A nanobody against archaeal ferrous iron transport protein A

The surface this nanobody covers on ferrous iron transport protein A, from Archaea, is mostly loop, with a stretch of helix alongside. It presents a nonpolar proline and leucine amid charged and polar side chains.

Target sequence: MNSRYERLSNAPENLELKIVRINSRNPIVRRKLMDLGLLPGTKVKIVRRAPLGDPIEISVKGYQLSLRICEAEHVIVAENGKVKQHDSTSFPKRR

Starting nanobody: QVQLVESGGGLVQAGGSLRLSCAASGRTSSISSVGWFRQAPGKEREFVAAIHLNVSYTYYADSVKGRFTISRDNAKNTVYLQMNSLKPEDTAVYYCAALADSSTYSRGYGVDYWGQGTQVTVSS

This is the structural model for those sequences.
Amino acid sequence: MNSRYERLSNAPENLELKIVRINSRNPIVRRKLMDLGLLPGTKVKIVRRAPLGDPIEISVKGYQLSLRICEAEHVIVAENGKVKQHDSTSFPKRR
Amino acid sequence: QVQLVESGGGLVQAGGSLRLSCAASGRTSSISSVGWFRQAPGKEREFVAAIHLNVSYTYYADSVKGRFTISRDNAKNTVYLQMNSLKPEDTAVYYCAALADSSTYSRGYGVDYWGQGTQVTVSS
């Protein structure tokens, strides 16, 4: 049940992850995430979530930063160091 | 100014189910997330589940994953907590909680608005 790409917003806490891509149509959000160093191949871990789950605090490249869920949902991740099937499309279905 | 009103609490046998509702009124367009906390006698209030109103995001405490489901209706004014496979340790007062888009996270538990609570009692 953990062989798929998922959004960073929905990932388990304290699990080492690797960023696969940034999936956003909003150029402001995409630029912010890229400027923070959240690029494909970067290792990331959720350190904690605020009490209602938003924002989340992540650890990346030796530092911690806070992301709102509306930002984190655009970061696609996979478990770091494990072989994963990548059969899903790169874009989550919108509602 | 947002008001939250819970309903659906009650007494149920272990293994049973309950569905809690949280109706929101007032300036609800400024709310980004709604969720549930619970507080058992002698314990601190603890997080249960949350749903974001504008993106596909739900979040559950480990103790309720697979048993509880949070959802909302299309009107965005009511959030539900479906509680299945209930256990005596789920006995608590359940509080609806809401987070504003502009929250400073400076209020208790980082929550901007609280309901008054609804009692859930699970008997063996």

Numbering is sequential along each chain, not by an antibody scheme. All structures here, and all verdicts on whether a mutation strengthens or weakens binding, are computed rather than measured.

At the start, the binder's Phe37, Phe47, Ala50, Ala97 and Val111 surround target Leu52. Its CDR2 loop covers target Gly53 and Ile69, while CDR3 reaches target Asp54 and Arg68. Each mutant is made from the parent, the best binder so far.

1. What happens with Asn54Asp, Ser56Gly and Tyr109Arg, when Asn54 has no steady contact, Ser56 grazes target Asn10 and Tyr109 rests on target Pro51? The set is predicted to be harmful. No reliable binding pose emerges, so explanations are tentative, but a ring may suit the proline better than a charge does.

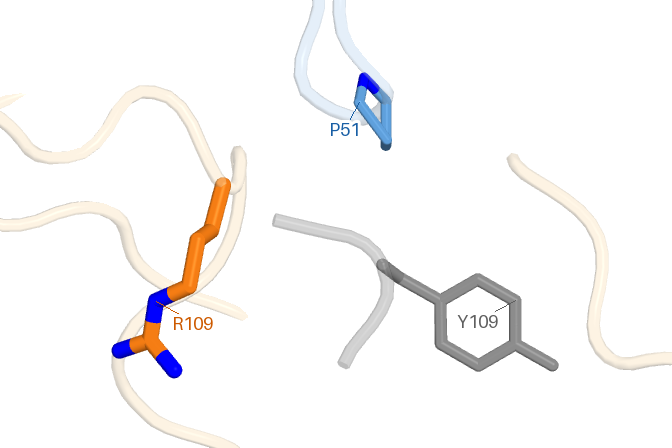
Tyr109Arg near target Pro51, overlaid on the parent's pose, with the old side chain gray, the new one orange and target residues blue. The close-ups each come from a single predicted structure, whose polar contacts are dashed; a bond that most other predictions lack is treated as absent in the text.

2. His52 lies against target Ile69 and Ala97 against target Leu52, while Tyr57 covers target Ser9, Gly53 and Ile69 and hydrogen-bonds to target Arg49 and the Gly53 backbone. How do His52Ile, Tyr57Gln and Ala97Leu fare? They are predicted to be very harmful. The mutant cannot be placed confidently; losing the well-connected tyrosine is one plausible cause.

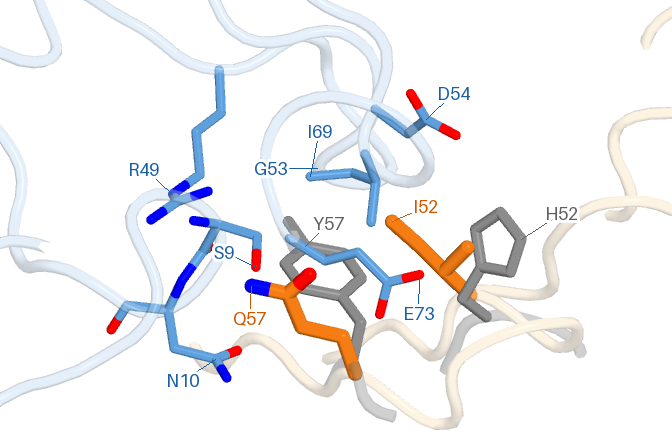
Tyr57Gln and His52Ile on the parent's pose, with target Ser9, Arg49, Gly53 and Ile69.

3. What about Ser32Tyr, Val34Met and Asp101Ser? Ser32 skims target Asp54 and Arg68, Val34 has no stable partner, and the Asp101 backbone hydrogen-bonds to that arginine. Harm is predicted here. With no dependable pose, contacts cannot tell us why.

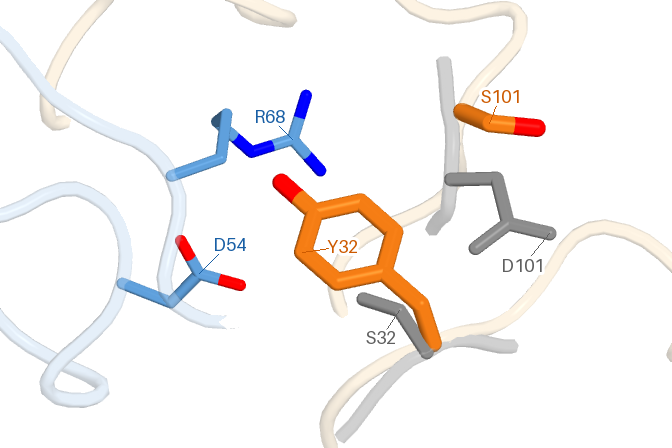
Ser32Tyr and Asp101Ser beside target Asp54 and Arg68.

4. Ser32 lightly touches target Asp54 and Arg68, Tyr57 spans the target's Gly53 patch, and Ala98 just reaches target Leu52. What follows from Ser32Arg, Tyr57Val and Ala98Trp? The prediction is strongly harmful, and the pose is unresolved. Valine probably cannot cover what the ring did, though either of the bulky additions could also matter.

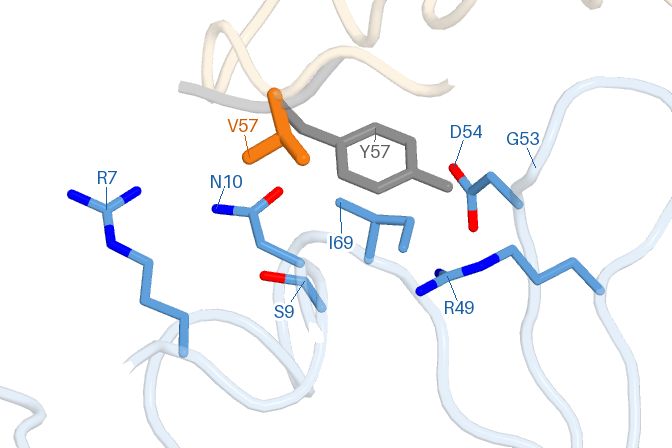
Tyr57Val on the parent's pose, with target Ser9, Arg49, Gly53 and Ile69.

5. How does the binder take Tyr57Arg, Leu99Met and Gly110Thr? Tyr57 bonds to target Arg49, Leu99 leans on target Asp54, and Gly110 has no lasting contact. This mutant is predicted to be harmful. Its placement is uncertain, but arginine at 57 might be repelled by target Arg49.

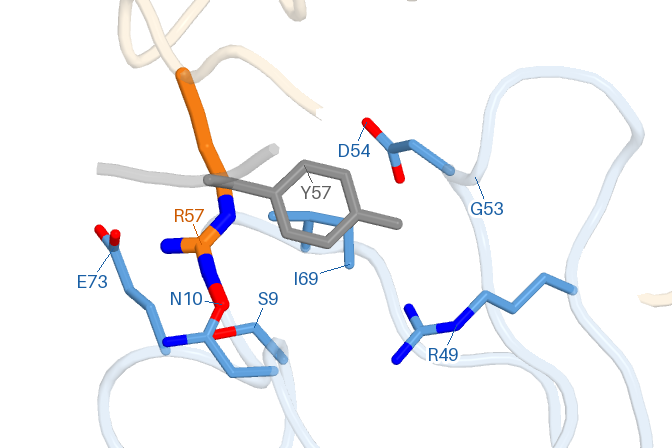
Tyr57Arg among target Ser9, Arg49, Gly53 and Ile69.

6. Three binder tyrosines make hydrogen bonds: Tyr57 to target Arg49 and Gly53, Tyr59 to target Glu13, and Tyr105 to target Arg68. What do Tyr57Glu, Tyr59His and Tyr105Phe do? Together they are predicted to be harmful. No clear pose results, and the loss could reflect the missing hydroxyls or the missing ring at 57.

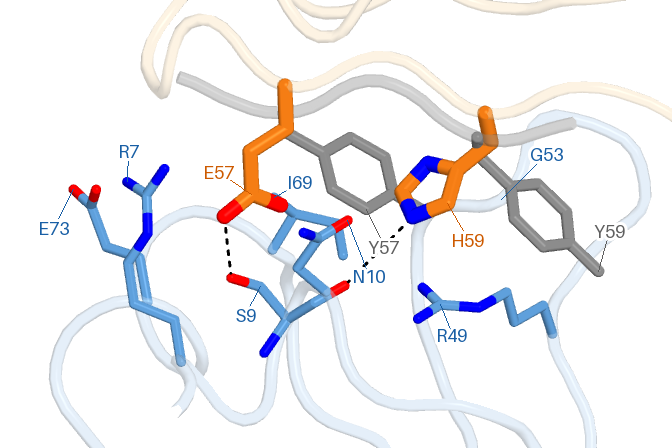
Tyr57Glu and Tyr59His with target Ser9, Arg49 and Gly53.

7. What would you expect of Ala98Arg, Tyr105Trp and Gly110Ser? Ala98 grazes target Leu52, Tyr105 meets target Pro55 and Arg68, and Gly110 has no steady partner. The combination is predicted to be very harmful. There is no trustworthy pose, although arginine may be too large and charged to sit near the leucine.

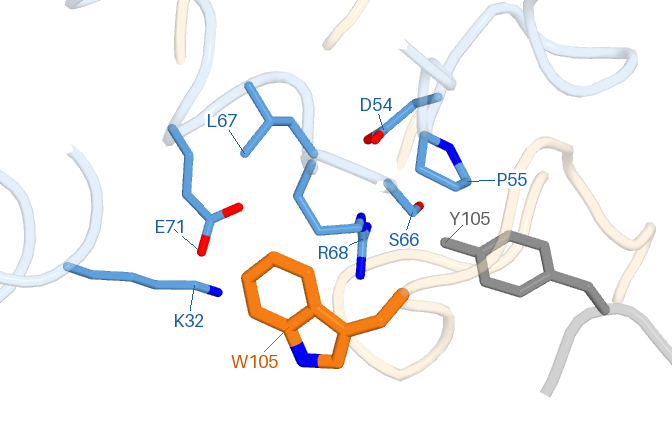
Tyr105Trp on the parent's pose, near target Pro55 and Arg68.

8. Ser32 brushes target Asp54 and Arg68, Tyr57 bonds to target Arg49 and Gly53, and Tyr109 sits on target Pro51. Where do Ser32Glu, Tyr57Trp and Tyr109Phe lead? They are predicted to be helpful, and this mutant becomes the parent. Glu32 forms a salt bridge with target Arg68, despite the like charge of nearby target Asp54. Trp57 gives up the tyrosine's hydrogen bonds but still covers target Ser9, Gly53 and Ile69, and bonds to the Ser9 backbone. Phe109 moves onto target Arg48, Arg49, Ala50 and Glu57. Elsewhere, binder Ser33 bonds to target Asp54 and the Thr58 backbone to target Asn10, while Tyr105 loses its hydrogen bond and its contact with target Pro55. Charge pairing and a broader ring may explain the gain, but no mutation is isolated.

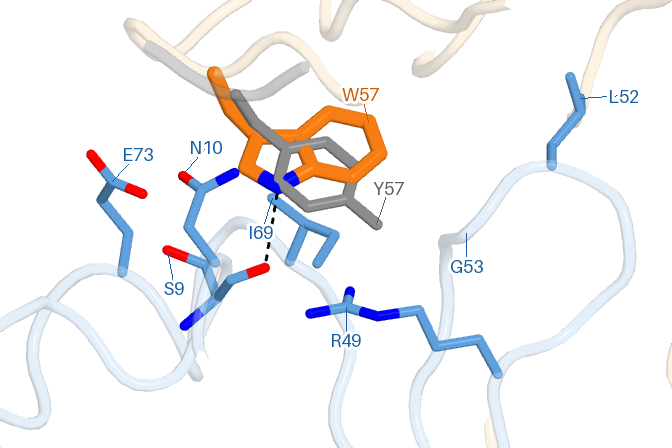
Tyr57Trp with target Ser9, Asn10, Gly53 and Ile69.

9. Binder Ala50 touches target Leu52, Phe109 lies by target Arg48 and its neighbours, and Gly110 skims target Pro51. What comes of Ala50Tyr, Phe109Trp and Gly110Leu? These are predicted to be severely harmful, leaving no convincing pose. All three add bulk, which may crowd the target loop.

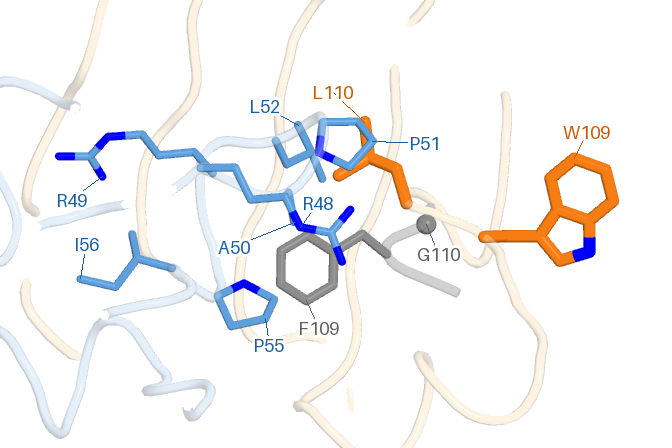
Phe109Trp and Gly110Leu on the parent's pose, with target Arg48, Arg49, Pro51 and Leu52.

10. And Ser33Thr, Asp101Glu and Gly108Asp? Ser33 hydrogen-bonds to target Asp54, Asp101 now only grazes target Arg68, and Gly108 has no regular contact. The trio is predicted to be helpful and is carried forward as the parent. Thr33 keeps the bond and also touches target Leu52, and the Glu101 backbone bonds to target Arg68. Asp108 finds no steady partner, while Phe109 leaves target Arg48, Arg49 and Ala50 and rests on Pro51. Threonine's extra methyl plausibly improves the fit, though the other mutations may contribute.

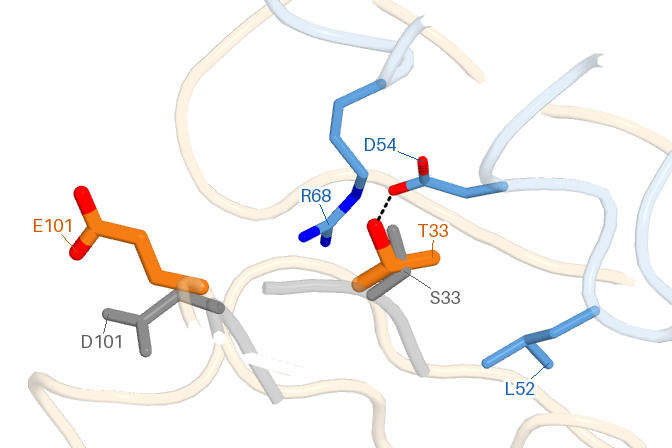
Ser33Thr and Asp101Glu with target Leu52, Asp54 and Arg68.

11. Target Arg68 bonds to the binder's Ala100 backbone, brushes Ser103 and lies against Tyr105. What if we make Ala100Leu, Ser103Ala and Tyr105Phe? The predicted effect is very harmful, and the pose shifts. The backbone bond and the light touch survive, but Phe105 has no steady contact, suggesting that the hydroxyl may have helped position the ring.

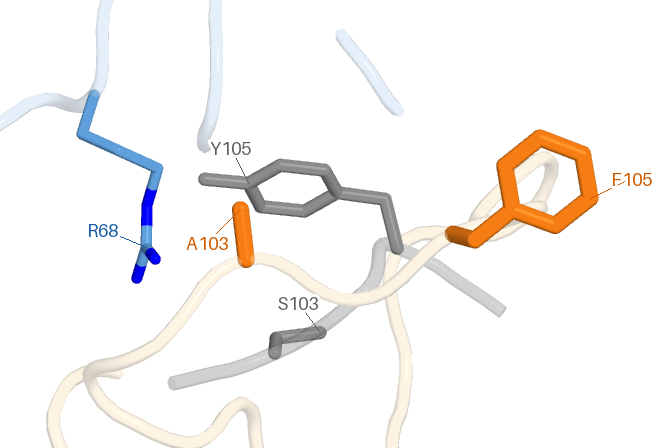
Tyr105Phe and Ser103Ala near target Arg68, with the parent overlaid on the new pose.

12. How do Ala98Arg, Leu99Ile and Phe109Leu turn out? Ala98 skims target Leu52, Leu99 contacts target Asp54 and Arg68, and Phe109 covers target Pro51. They are predicted to be highly harmful, with no reliable pose. Both mutants carrying Arg98 fare badly, which casts suspicion on it without proving it responsible.

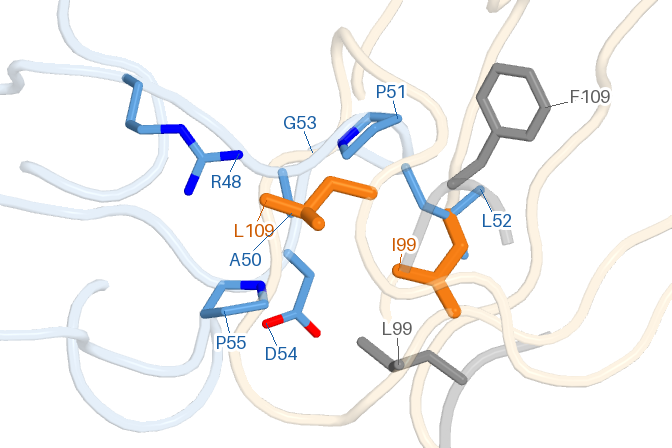
Phe109Leu and Leu99Ile on the parent's pose, with target Pro51, Leu52 and Asp54.

13. Glu32 pairs with target Arg68, Ser56 grazes target Glu73, and Phe109 meets target Pro51. What is the effect of Glu32Tyr, Ser56Asp and Phe109Tyr? It is predicted to be harmful. Asp56 and Tyr109 keep those contacts, but target Arg68 loses the salt bridge and its links to binder Leu99 and Ala100. A looser hold on that arginine is the likely cost.

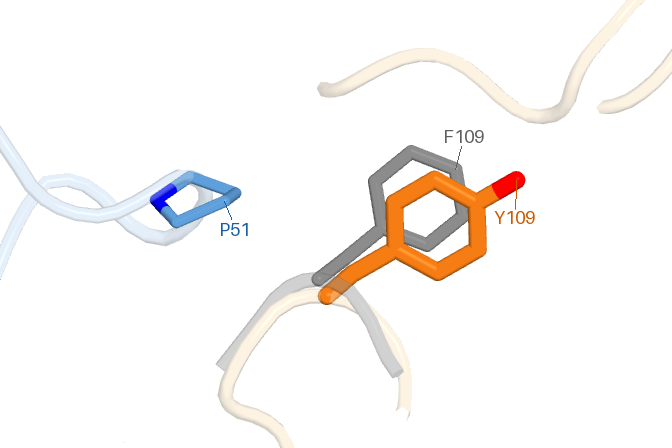
Phe109Tyr beside target Pro51.

14. What about Tyr59Ala, Leu99Ile and Tyr105His, given that Tyr59 covers target Arg49 and Gly53 and the other two touch target Arg68? This set is predicted to be harmful. Ala59 has no steady contact, Ile99 keeps only target Asp54, and His105 scarcely reaches the arginine. These losses apparently outweigh a new contact between binder Val55 and target Cys70.

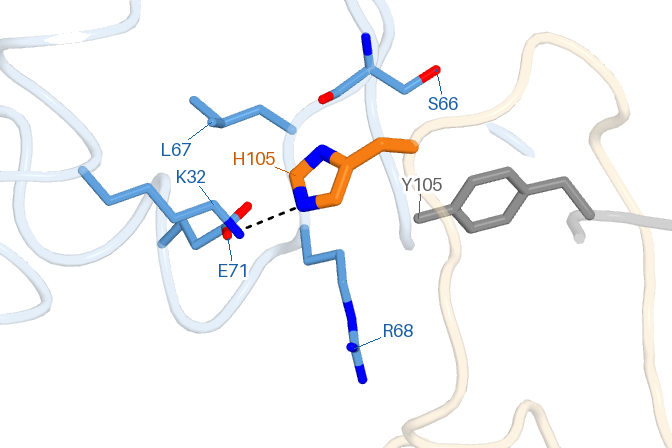
Tyr105His near target Ser66, Leu67 and Arg68, with the parent overlaid on the new pose.

15. Glu32 bridges to target Arg68, Trp57 bonds to target Ser9, and Phe109 rests on target Pro51. How do Glu32Tyr, Trp57Phe and Phe109Tyr compare with the parent? They are predicted to be very harmful. Tyr32 disengages and Tyr109 only skims the proline. Phe57 keeps the packing without the hydrogen bond, and binder Thr58 loses its bond to target Asn10. Mutant 13 shares two of these mutations and suffers less, pointing toward Trp57Phe, although position 56 also differs.

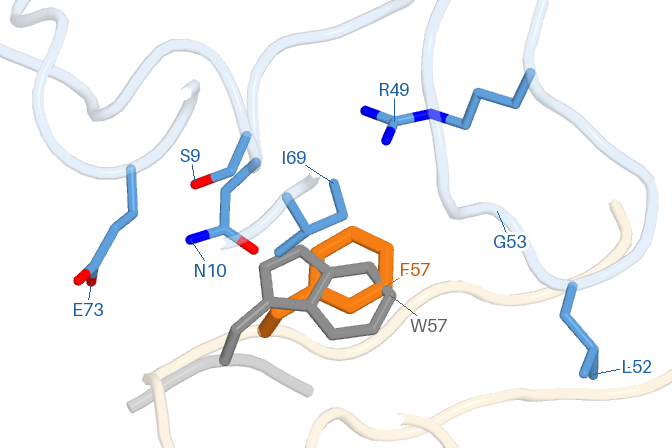
Trp57Phe with target Ser9, Asn10, Gly53 and Ile69.

16. What if Trp57Phe comes with Ala100Asn and Ser103Thr instead? Trp57 bonds to target Ser9, while the Ala100 backbone bonds to target Arg68 and Ser103 brushes it. The prediction is again strongly harmful. Asn100 keeps the backbone bond and Thr103 loses touch. Phe57 no longer covers target Gly53, and the bonds to target Ser9 and Asn10 vanish, so tryptophan's size and ring NH probably both matter.

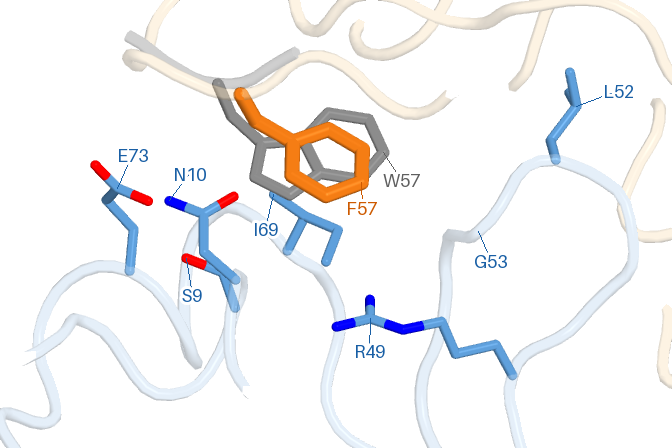
Trp57Phe among target Ser9, Asn10, Gly53 and Ile69.

17. Binder Thr33 and Ala50 both touch target Leu52, with Thr33 also bonding to target Asp54 and Ala100 to target Arg68. What do Thr33Ile, Ala50Arg and Ala100Tyr bring? They are predicted to be very harmful. The pose is uncertain, but isoleucine lacks the bonding hydroxyl, and arginine could crowd the leucine.

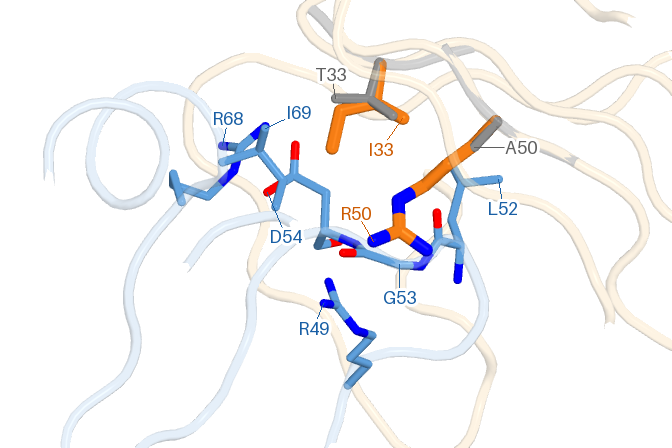
Thr33Ile and Ala50Arg on the parent's pose, with target Leu52, Asp54 and Arg68.

18. His52 lies on target Ile69, Ala97 grazes target Leu52, and Phe109 covers target Pro51. How do His52Trp, Ala97Met and Phe109Glu fare? Severe harm is predicted, and no dependable pose appears. Added bulk, or a charge facing the nonpolar proline, could be responsible.

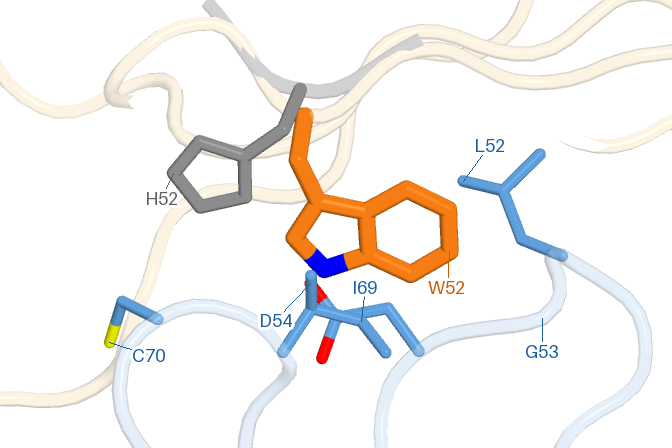
His52Trp on the parent's pose, near target Gly53, Ile69 and Cys70.

The best design is mutant 10, carrying Ser32Glu, Ser33Thr, Tyr57Trp, Asp101Glu, Gly108Asp and Tyr109Phe. It is predicted to bind far better than the start, with moderate confidence in the modelled interface.

Final sequence: QVQLVESGGGLVQAGGSLRLSCAASGRTSSIETVGWFRQAPGKEREFVAAIHLNVSWTYYADSVKGRFTISRDNAKNTVYLQMNSLKPEDTAVYYCAALAESSTYSRDFGVDYWGQGTQVTVSS

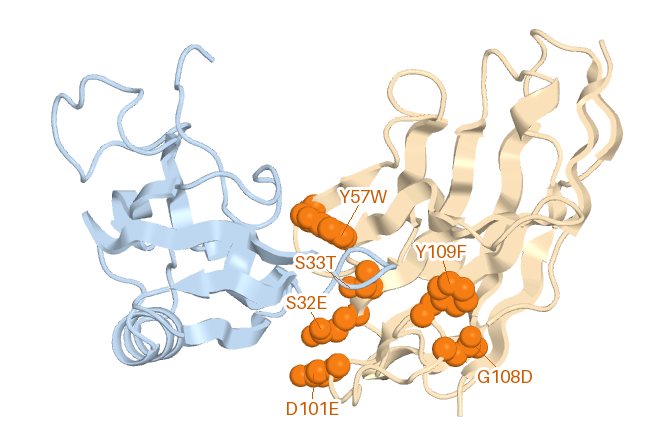
The final complex, with the target pale blue, the binder pale orange and side chains that differ from the start as orange spheres.

So what does this target want? Since mutations always come in groups, preferences at single positions are inferences. The predictions favor a nonpolar cradle for target Pro51 and Leu52, built from binder Phe37, Phe47, Phe109 and a small Ala50. At binder position 57 they favor a large ring that donates a hydrogen bond, preferably tryptophan, supported by His52 and Tyr59. They favor Thr33 for reaching both target Leu52 and Asp54. Around target Arg68, they favor an acidic Glu32, packing from Leu99 and Tyr105, and backbone bonds from binder positions 100 and 101. They argue against phenylalanine or nonaromatic residues at 57, charge at 109, and added bulk at 50, 97, 98 and 110.